Side-chain replacements in a minibinder against YbaB

The binder covers a surface of the conserved DNA-binding protein YbaB, from Actinoplanes philippinensis, made up of a strand, its flanking loops and a neighboring helical face. All structures and binding outcomes described here are computed, and none is measured in an assay.

Target sequence: MTVPADFHRLAADAEAGLHAMQQAAEKLGSRTVESRSADGSVTAVASLHGRMTELSLRHDALRTYDSESLGEAIADTIRAAQLQARSAYETEVRQSTPAAVGRYLDLLREACES

Starting sequence of the 77-residue binder: MKEILEKILESEDYEVEVEEDDDKIIVRLRYKDPEEEFTNEKIRDFVLYLVDKGDLGDYDFKGRIDEDNGLTITIYR

Backbone model:
């Protein structure tokens, strides 16, 4: 019976692809996304792994915010940057997944869900 | 301003280093416990504290989280 594909070659290709994906994922961690408050006085930067890496405050932020609303603006700006980073990471991983790796991962998922 | 910042940021939980140059002040914070981390809420609270107690409303400033679980705050004059 010759119906099954060459599973060993697929596994080898998937393993090489996983190493490349690991290297790409590490480089994605050095990429960042930025979010700004509505007035632009608060800026947050997050890596694609979702970690905030930078928070900036312009000197004129207190013209727009009082103490309580400044705290809310900071929190909202950080959250927005982290959400954008998560979305970008998921998109880049999906677009960077080689077809062979995707098929191999699907096979593993189906085996584990039995 | 260096001594004032060192005093208002004094804590048993982290180490504080303040460096003052001609046009900027650099504040470095690092938790003594390596399992502690600067969460978003802690960073927000530090920023609000510095704005209030450090009178930073007239300066641009930037906080950056280091890879070794540190927080570096740069205040530009």
């Amino acid at each position: 019976m010759t119906v099954p594909a060459d599973f060993h070659r697929l596994a080898a290709d998937a393993e090489a692809g996983l190493h490349a994906m690991q290297q790409a994922a590490e480089k994605l961690g050095s990429r960042t996304v930025e979010s700004r408050s509505a007035d632009g006085s608060v800026t947050a930067v997050a890596s694609l792994h979702g970690r905030m890496t930078e928070l900036s405050l312009r000197h004129d932020a207190l013209r727009t915010y009082d103490s309580e609303s400044l705290g809310e603006a900071i929190a909202d700006t950080i959250r927005a940057a982290q959400l954008q980073a998560r979305s970008a990471y998921e998109t880049e991983v999906r677009q960077s997944t080689p077809a062979a790796v995707g098929r191999y991962l699907d096979l593993l998922r189906e085996a584990c869900e039995s | 301003m260096k001594e004032i910042l060192e005093k208002i940021l004094e804590s048993e939980d982290y180490e504080v280093e303040v460096e003052e140059d001609d046009d900027k002040i650099i504040v470095r914070l690092r938790y003594k416990d390596p399992e502690e981390e600067f969460t978003n809420e802690k960073i927000r609270d530090f920023v609000l504290y510095l704005v209030d107690k450090g009178d930073l409303g007239d300066y641009d400033f930037k906080g950056r989280i280091d890879e070794d679980n540190g927080l570096t705050i740069t205040i530009y004059r």

At the start, the binder's second helix lies against target residues that include Met52, Leu55, Leu70, Gly71, Ile74 and Ile78, while its third strand pairs with the target strand from Thr53 to Leu57. Each mutant is made from, and compared with, the best design so far, called the parent. Replacements always refer to binder residues.

(1) The predicted effect of Arg44Glu, Gly63Ala and Arg64Pro on binding is strongly unfavorable. In the parent, Arg44 rests against target Gly71 and Ile74, Gly63 shares a backbone hydrogen bond with target Leu55, and Arg64 forms a salt bridge with target Glu54. The mutant cannot be placed reliably on the target. Proline may distort the pairing strand, but its effect cannot be separated from those of the other replacements. The parent is kept.

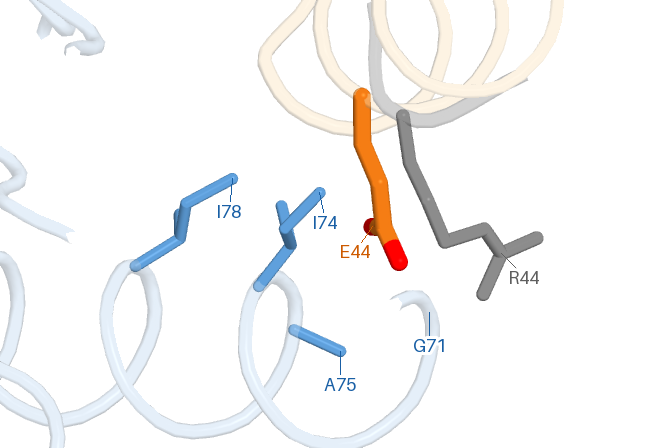
Arg44Glu, with the old side chain in gray, the new one in orange, and target Gly71, Ile74, Ala75 and Ile78 in blue. In every panel, a dashed line is a polar contact in that particular model; some don't hold up in repeat predictions, and the text doesn't count them.

(2) There is reason to expect that Ile4Lys makes binding neither stronger nor weaker. This position in the first helix has no consistent contact with the target as either residue, which probably explains why a charge is tolerated. The replacement is not carried forward.

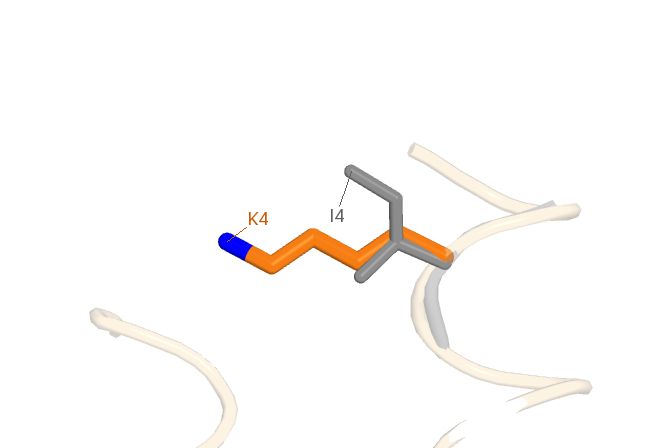
Ile4Lys, with no target residue near enough to be drawn.

(3) When Leu48Tyr is applied, binding should weaken greatly. Leu48, in the second helix, fits against target Leu70 and Gly71, whereas the mutant has no dependable bound arrangement. Glycine lets a partner helix approach closely, and the aromatic ring may be too large for that space. Leucine stays.

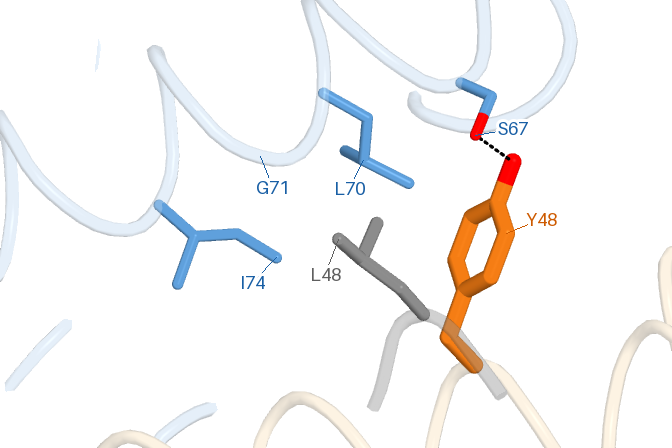
Leu48Tyr beside target Ser67, Leu70, Gly71 and Ile74.

(4) Predicted binding, given Leu48Val, Asp58Pro and Asp60Pro, drops. The shorter Val48 only grazes the target helix, and Pro60 loses the hydrogen bonds from the binder loop to target His59. Position 58 remains marginal. New contacts, from binder Val51 to target Leu70 and from binder Asp52 to target Ser67, apparently do not compensate, and the parent stands.

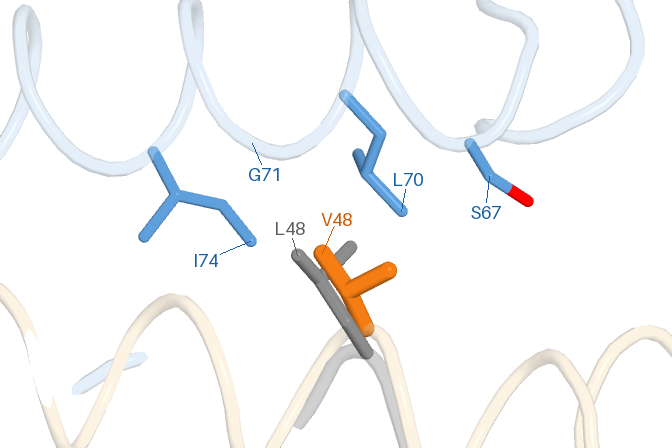
Leu48Val with target Ser67, Leu70, Gly71 and Ile74.

(5) The computed effect of Arg44Leu, Tyr59Trp and Asp60Leu is strongly unfavorable. The set removes the arginine that lies on the target helix and the aspartate that bonds to target His59, and it enlarges a loop residue at the rim of the interface. No credible complex emerges, so the cause is unresolved. None of the three is kept.

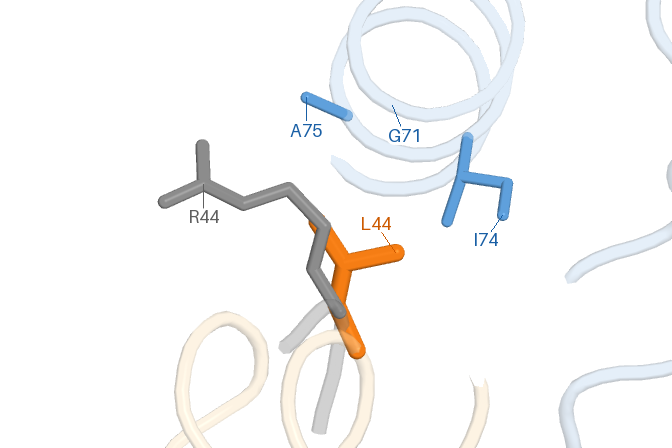
Arg44Leu near target Gly71, Ile74 and Ala75.

(6) Glu67Asp is expected to leave binding about as strong as before. Both acidic residues only brush target Arg51 from the loop after the third strand, so shortening the side chain changes little. The parent is retained.

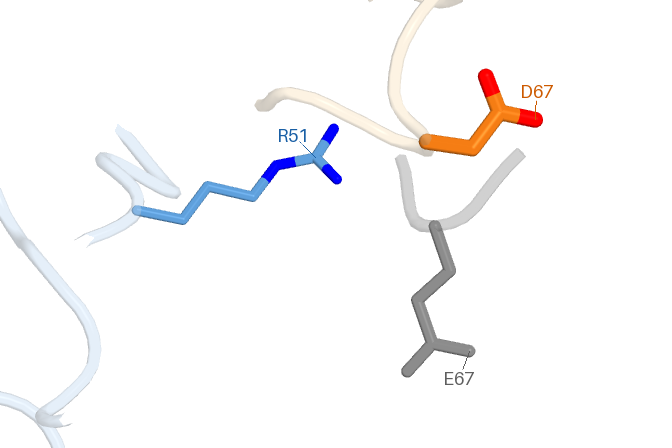
Glu67Asp beside target Arg51.

(7) With Glu67Leu, binding should weaken. Leucine now lies against target Arg51, and binder Val47 reaches target Leu57. However, binder Ile65 and Asp66 lose their contacts with Arg51, and binder Ile43 leaves target Met52. The added nonpolar contact seems to come at the expense of the surrounding fit, and Glu67 stays.

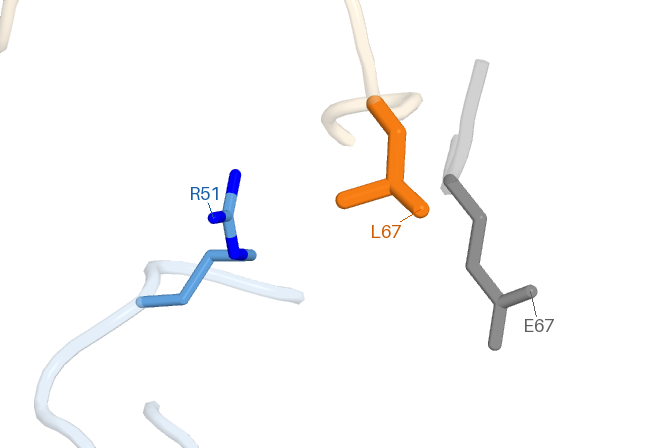
Glu67Leu beside target Arg51.

(8) Modelled binding, given Asn40Arg, Leu48Met and Glu67Lys, drops. Arg40, in the second helix, preserves the contact with target Ile78 and the hydrogen bond to target Gln82, but brings its charge close to target Arg79. Met48 extends to target Ser67. Lys67 forms a backbone hydrogen bond with target Arg51, which loses its contacts with binder Ile65 and Asp66. Repulsion from Arg79 is one possible cause, although it is not isolated. The set is discarded.

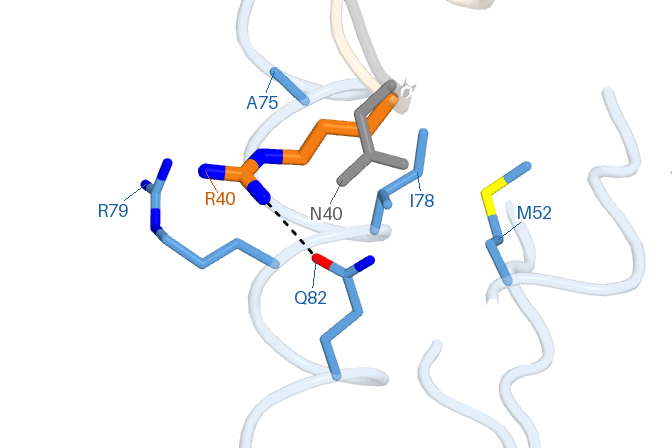
Arg40 from Asn40Arg among target Met52, Ala75, Ile78, Arg79 and Gln82.

(9) The predicted effect of Arg64Lys is essentially null. Lysine still touches target Glu54 from the third strand, but without the salt bridge, and binder Ile65 and Asp66 disengage from target Arg51. These interactions therefore appear dispensable, which suggests that the lost Arg51 contacts do not alone explain mutants 7 and 8. The parent is unchanged.

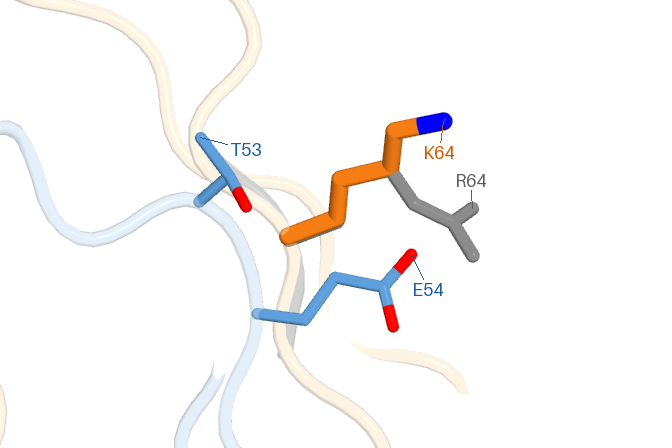
Arg64Lys next to target Thr53 and Glu54.

(10) There is reason to expect that Arg44Ala, Asp60Glu and Asp66Glu make binding weaker. Ala44 still meets target Gly71 and Ile74 and adds Ala75, but the longer acids lose the hydrogen bonds to target His59 and Arg51. Between them, binder Lys62 gives up its salt bridge with target Glu54, and binder Ile65 its backbone bond with target Thr53. A loosened strand pairing is a plausible explanation, and the parent is kept.

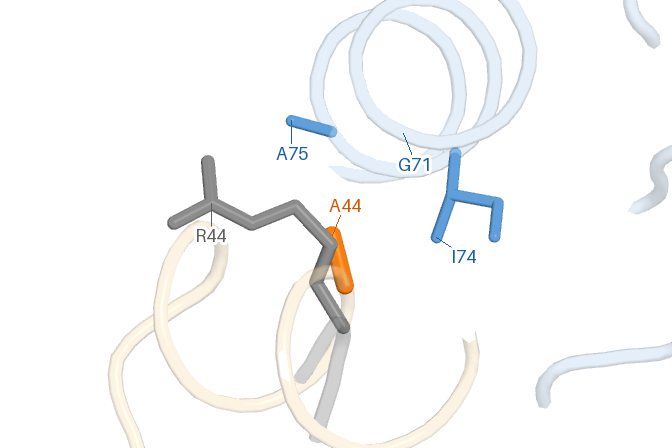
Arg44Ala with target Gly71, Ile74 and Ala75.

(11) When Asn40Glu, Phe61Tyr and Lys62Leu are applied, binding should weaken. In the parent, these positions respectively engage target Ile78 and Gln82, target Leu57, and target Glu54. The mutant's placement is too uncertain to show new contacts. Leucine cannot form the salt bridge with Glu54, although either of the other replacements may also contribute. The set is not adopted.

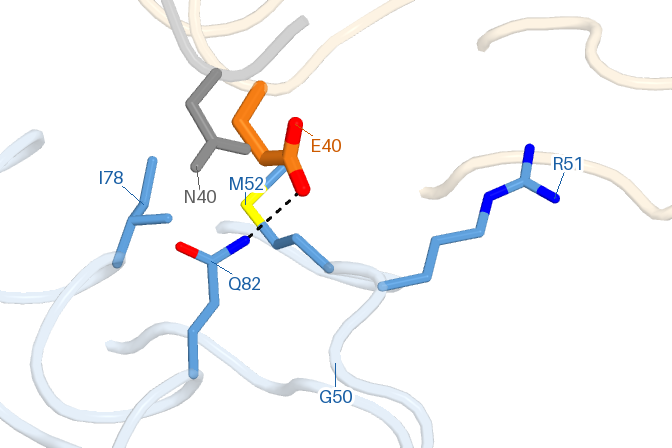
Asn40Glu near target Gly50, Arg51, Met52, Ile78 and Gln82.

(12) Computed binding, given Asp58Pro, Phe61Ile and Ile65Met, stays about level. Ile61 loses side-chain contact with target Leu57, Met65 trades target Arg51 for Thr53 while staying on Met52, and Pro58 remains peripheral. Binder Val47 also leaves target Ile74. Both strand positions keep their backbone hydrogen bonds, which may explain the tolerance. The parent stands.

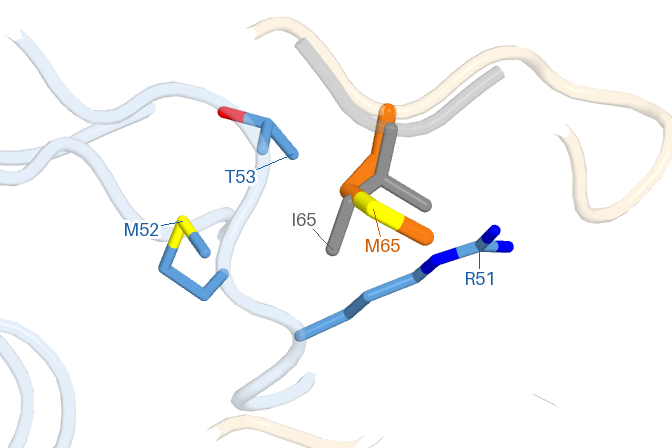
Ile65Met beside target Arg51, Met52 and Thr53.

(13) The predicted effect of Lys62Glu is unfavorable. Lys62 lies against target Glu54 and pairs with its charge, whereas the mutant yields no well-defined complex. Placing one acid opposite another probably causes repulsion. Together with mutant 11, this points to a preference for positive charge here, and lysine is retained.

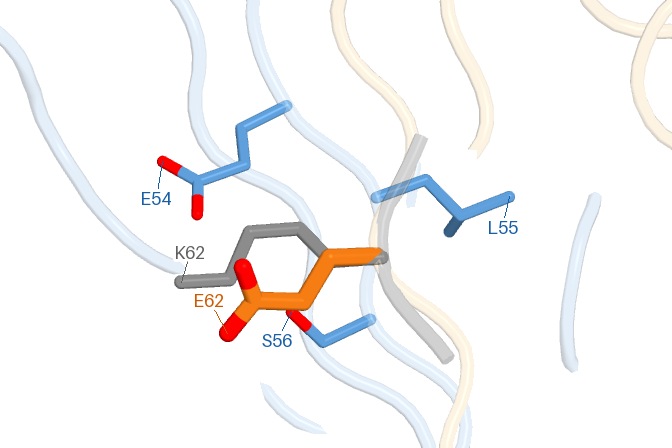
Lys62Glu with target Glu54, Leu55 and Ser56.

(14) Gly63Ile is expected to make binding much stronger. The backbone hydrogen bond with target Leu55 persists, and binder Ile65 shifts its side-chain contact from target Arg51 to Thr53. These small differences do not explain so large a gain. One inference is that isoleucine, which favors strand geometry, steadies a segment that glycine leaves flexible. This mutant becomes the parent.

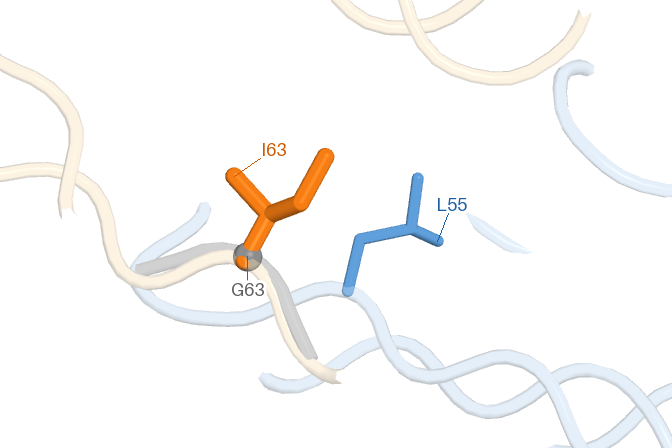
Gly63Ile next to target Leu55.

(15) When Asn40Lys, Val47Ala and Phe61Ile are added, binding should strengthen. Lys40 maintains the contacts with target Ile78 and Gln82, and Ile61 keeps the backbone bond with target Leu57 but not the side-chain contact. In the second helix, Ala47 only skims target Ile74, on which valine rests. Meanwhile binder Ile43 reaches target Leu55, and binder Asn69 hydrogen-bonds to target Arg51. The smaller side chains may let the binder settle differently, but no single replacement can be credited. All three join Gly63Ile in the new parent.

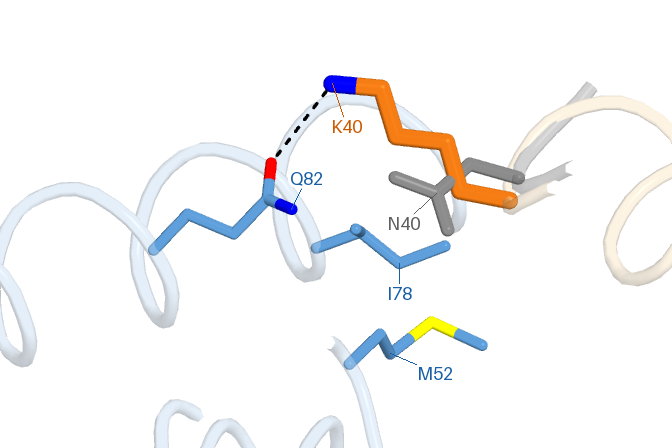
Asn40Lys near target Met52, Ile78 and Gln82.

(16) Predicted binding, given Asp52Glu, stays about level. The longer side chain reaches from the second helix to touch and hydrogen-bond with target Ser67, where aspartate has no lasting contact. The bond may merely offset the cost of displacing water and ordering the side chain. The parent is kept.

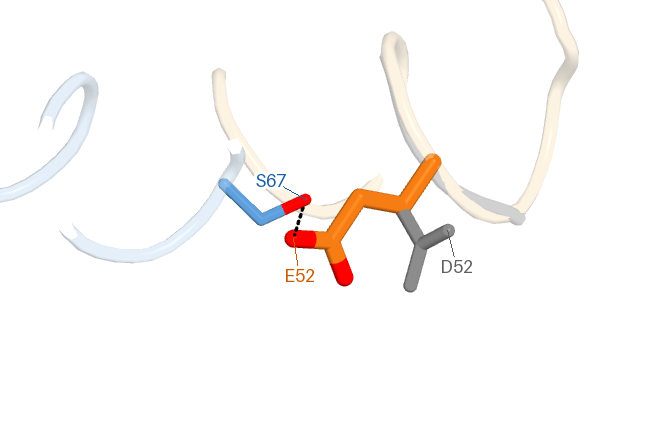
Asp52Glu beside target Ser67.

(17) The computed effect of Ile65Met alone is essentially null. Methionine reproduces isoleucine's contacts with target Met52 and Thr53, including the backbone bond, consistent with the tolerance in mutant 12. The hydrogen bond from binder Asn69 to target Arg51 disappears at no evident cost. Isoleucine stays.

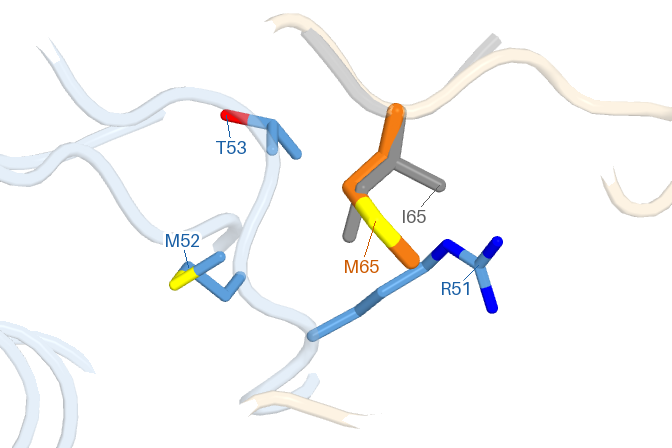
Ile65Met with target Arg51, Met52 and Thr53.

The best design overall is mutant 15, which carries Asn40Lys, Val47Ala, Phe61Ile and Gly63Ile. It is predicted to bind far better than the starting design, and its interface is modelled with confidence.

Final sequence: MKEILEKILESEDYEVEVEEDDDKIIVRLRYKDPEEEFTKEKIRDFALYLVDKGDLGDYDIKIRIDEDNGLTITIYR

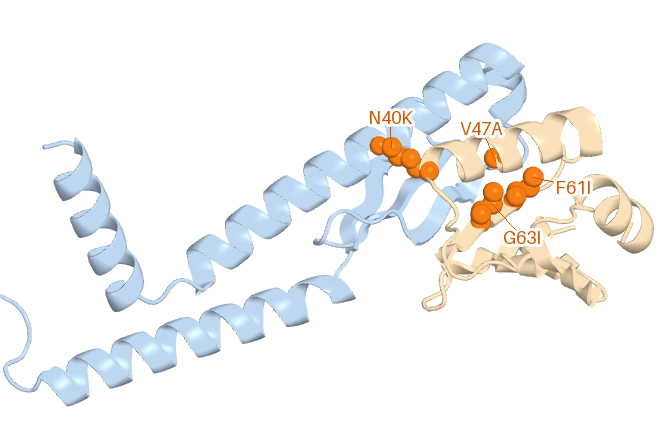
The final complex, with the target in pale blue, the binder in pale orange, and side chains that differ from the start as orange spheres.

The predictions favor a binder strand whose positions 61, 63 and 65 pair through the backbone with target Leu57, Leu55 and Thr53. Isoleucine suits all three, with the clearest benefit over glycine at 63, and methionine is tolerated at 65. They also favor lysine at 62 against target Glu54, although the final model shows contact there without a salt bridge, and aspartate at 60 for hydrogen bonding to target His59. Every mutant lacking Asp60 fares worse, but each carries other replacements too.

On the binder helix, the favored arrangement places Ile43 on target Met52 and Leu55, Arg44 on target Gly71 and Ile74, Leu48 on target Leu70, Gly71 and Ile74, and Val51 on target Leu62. Position 40 suits a side chain such as lysine that both lies on target Ile78 and hydrogen-bonds to target Gln82, while position 47 can be small. Single replacements argue against tyrosine at 48, glutamate at 62 and leucine at 67. Combined replacements argue less firmly against proline at 60 or 64 and arginine at 40. Extra contacts at the rim, with target Ser67 or Arg51, bring no predicted gain by themselves.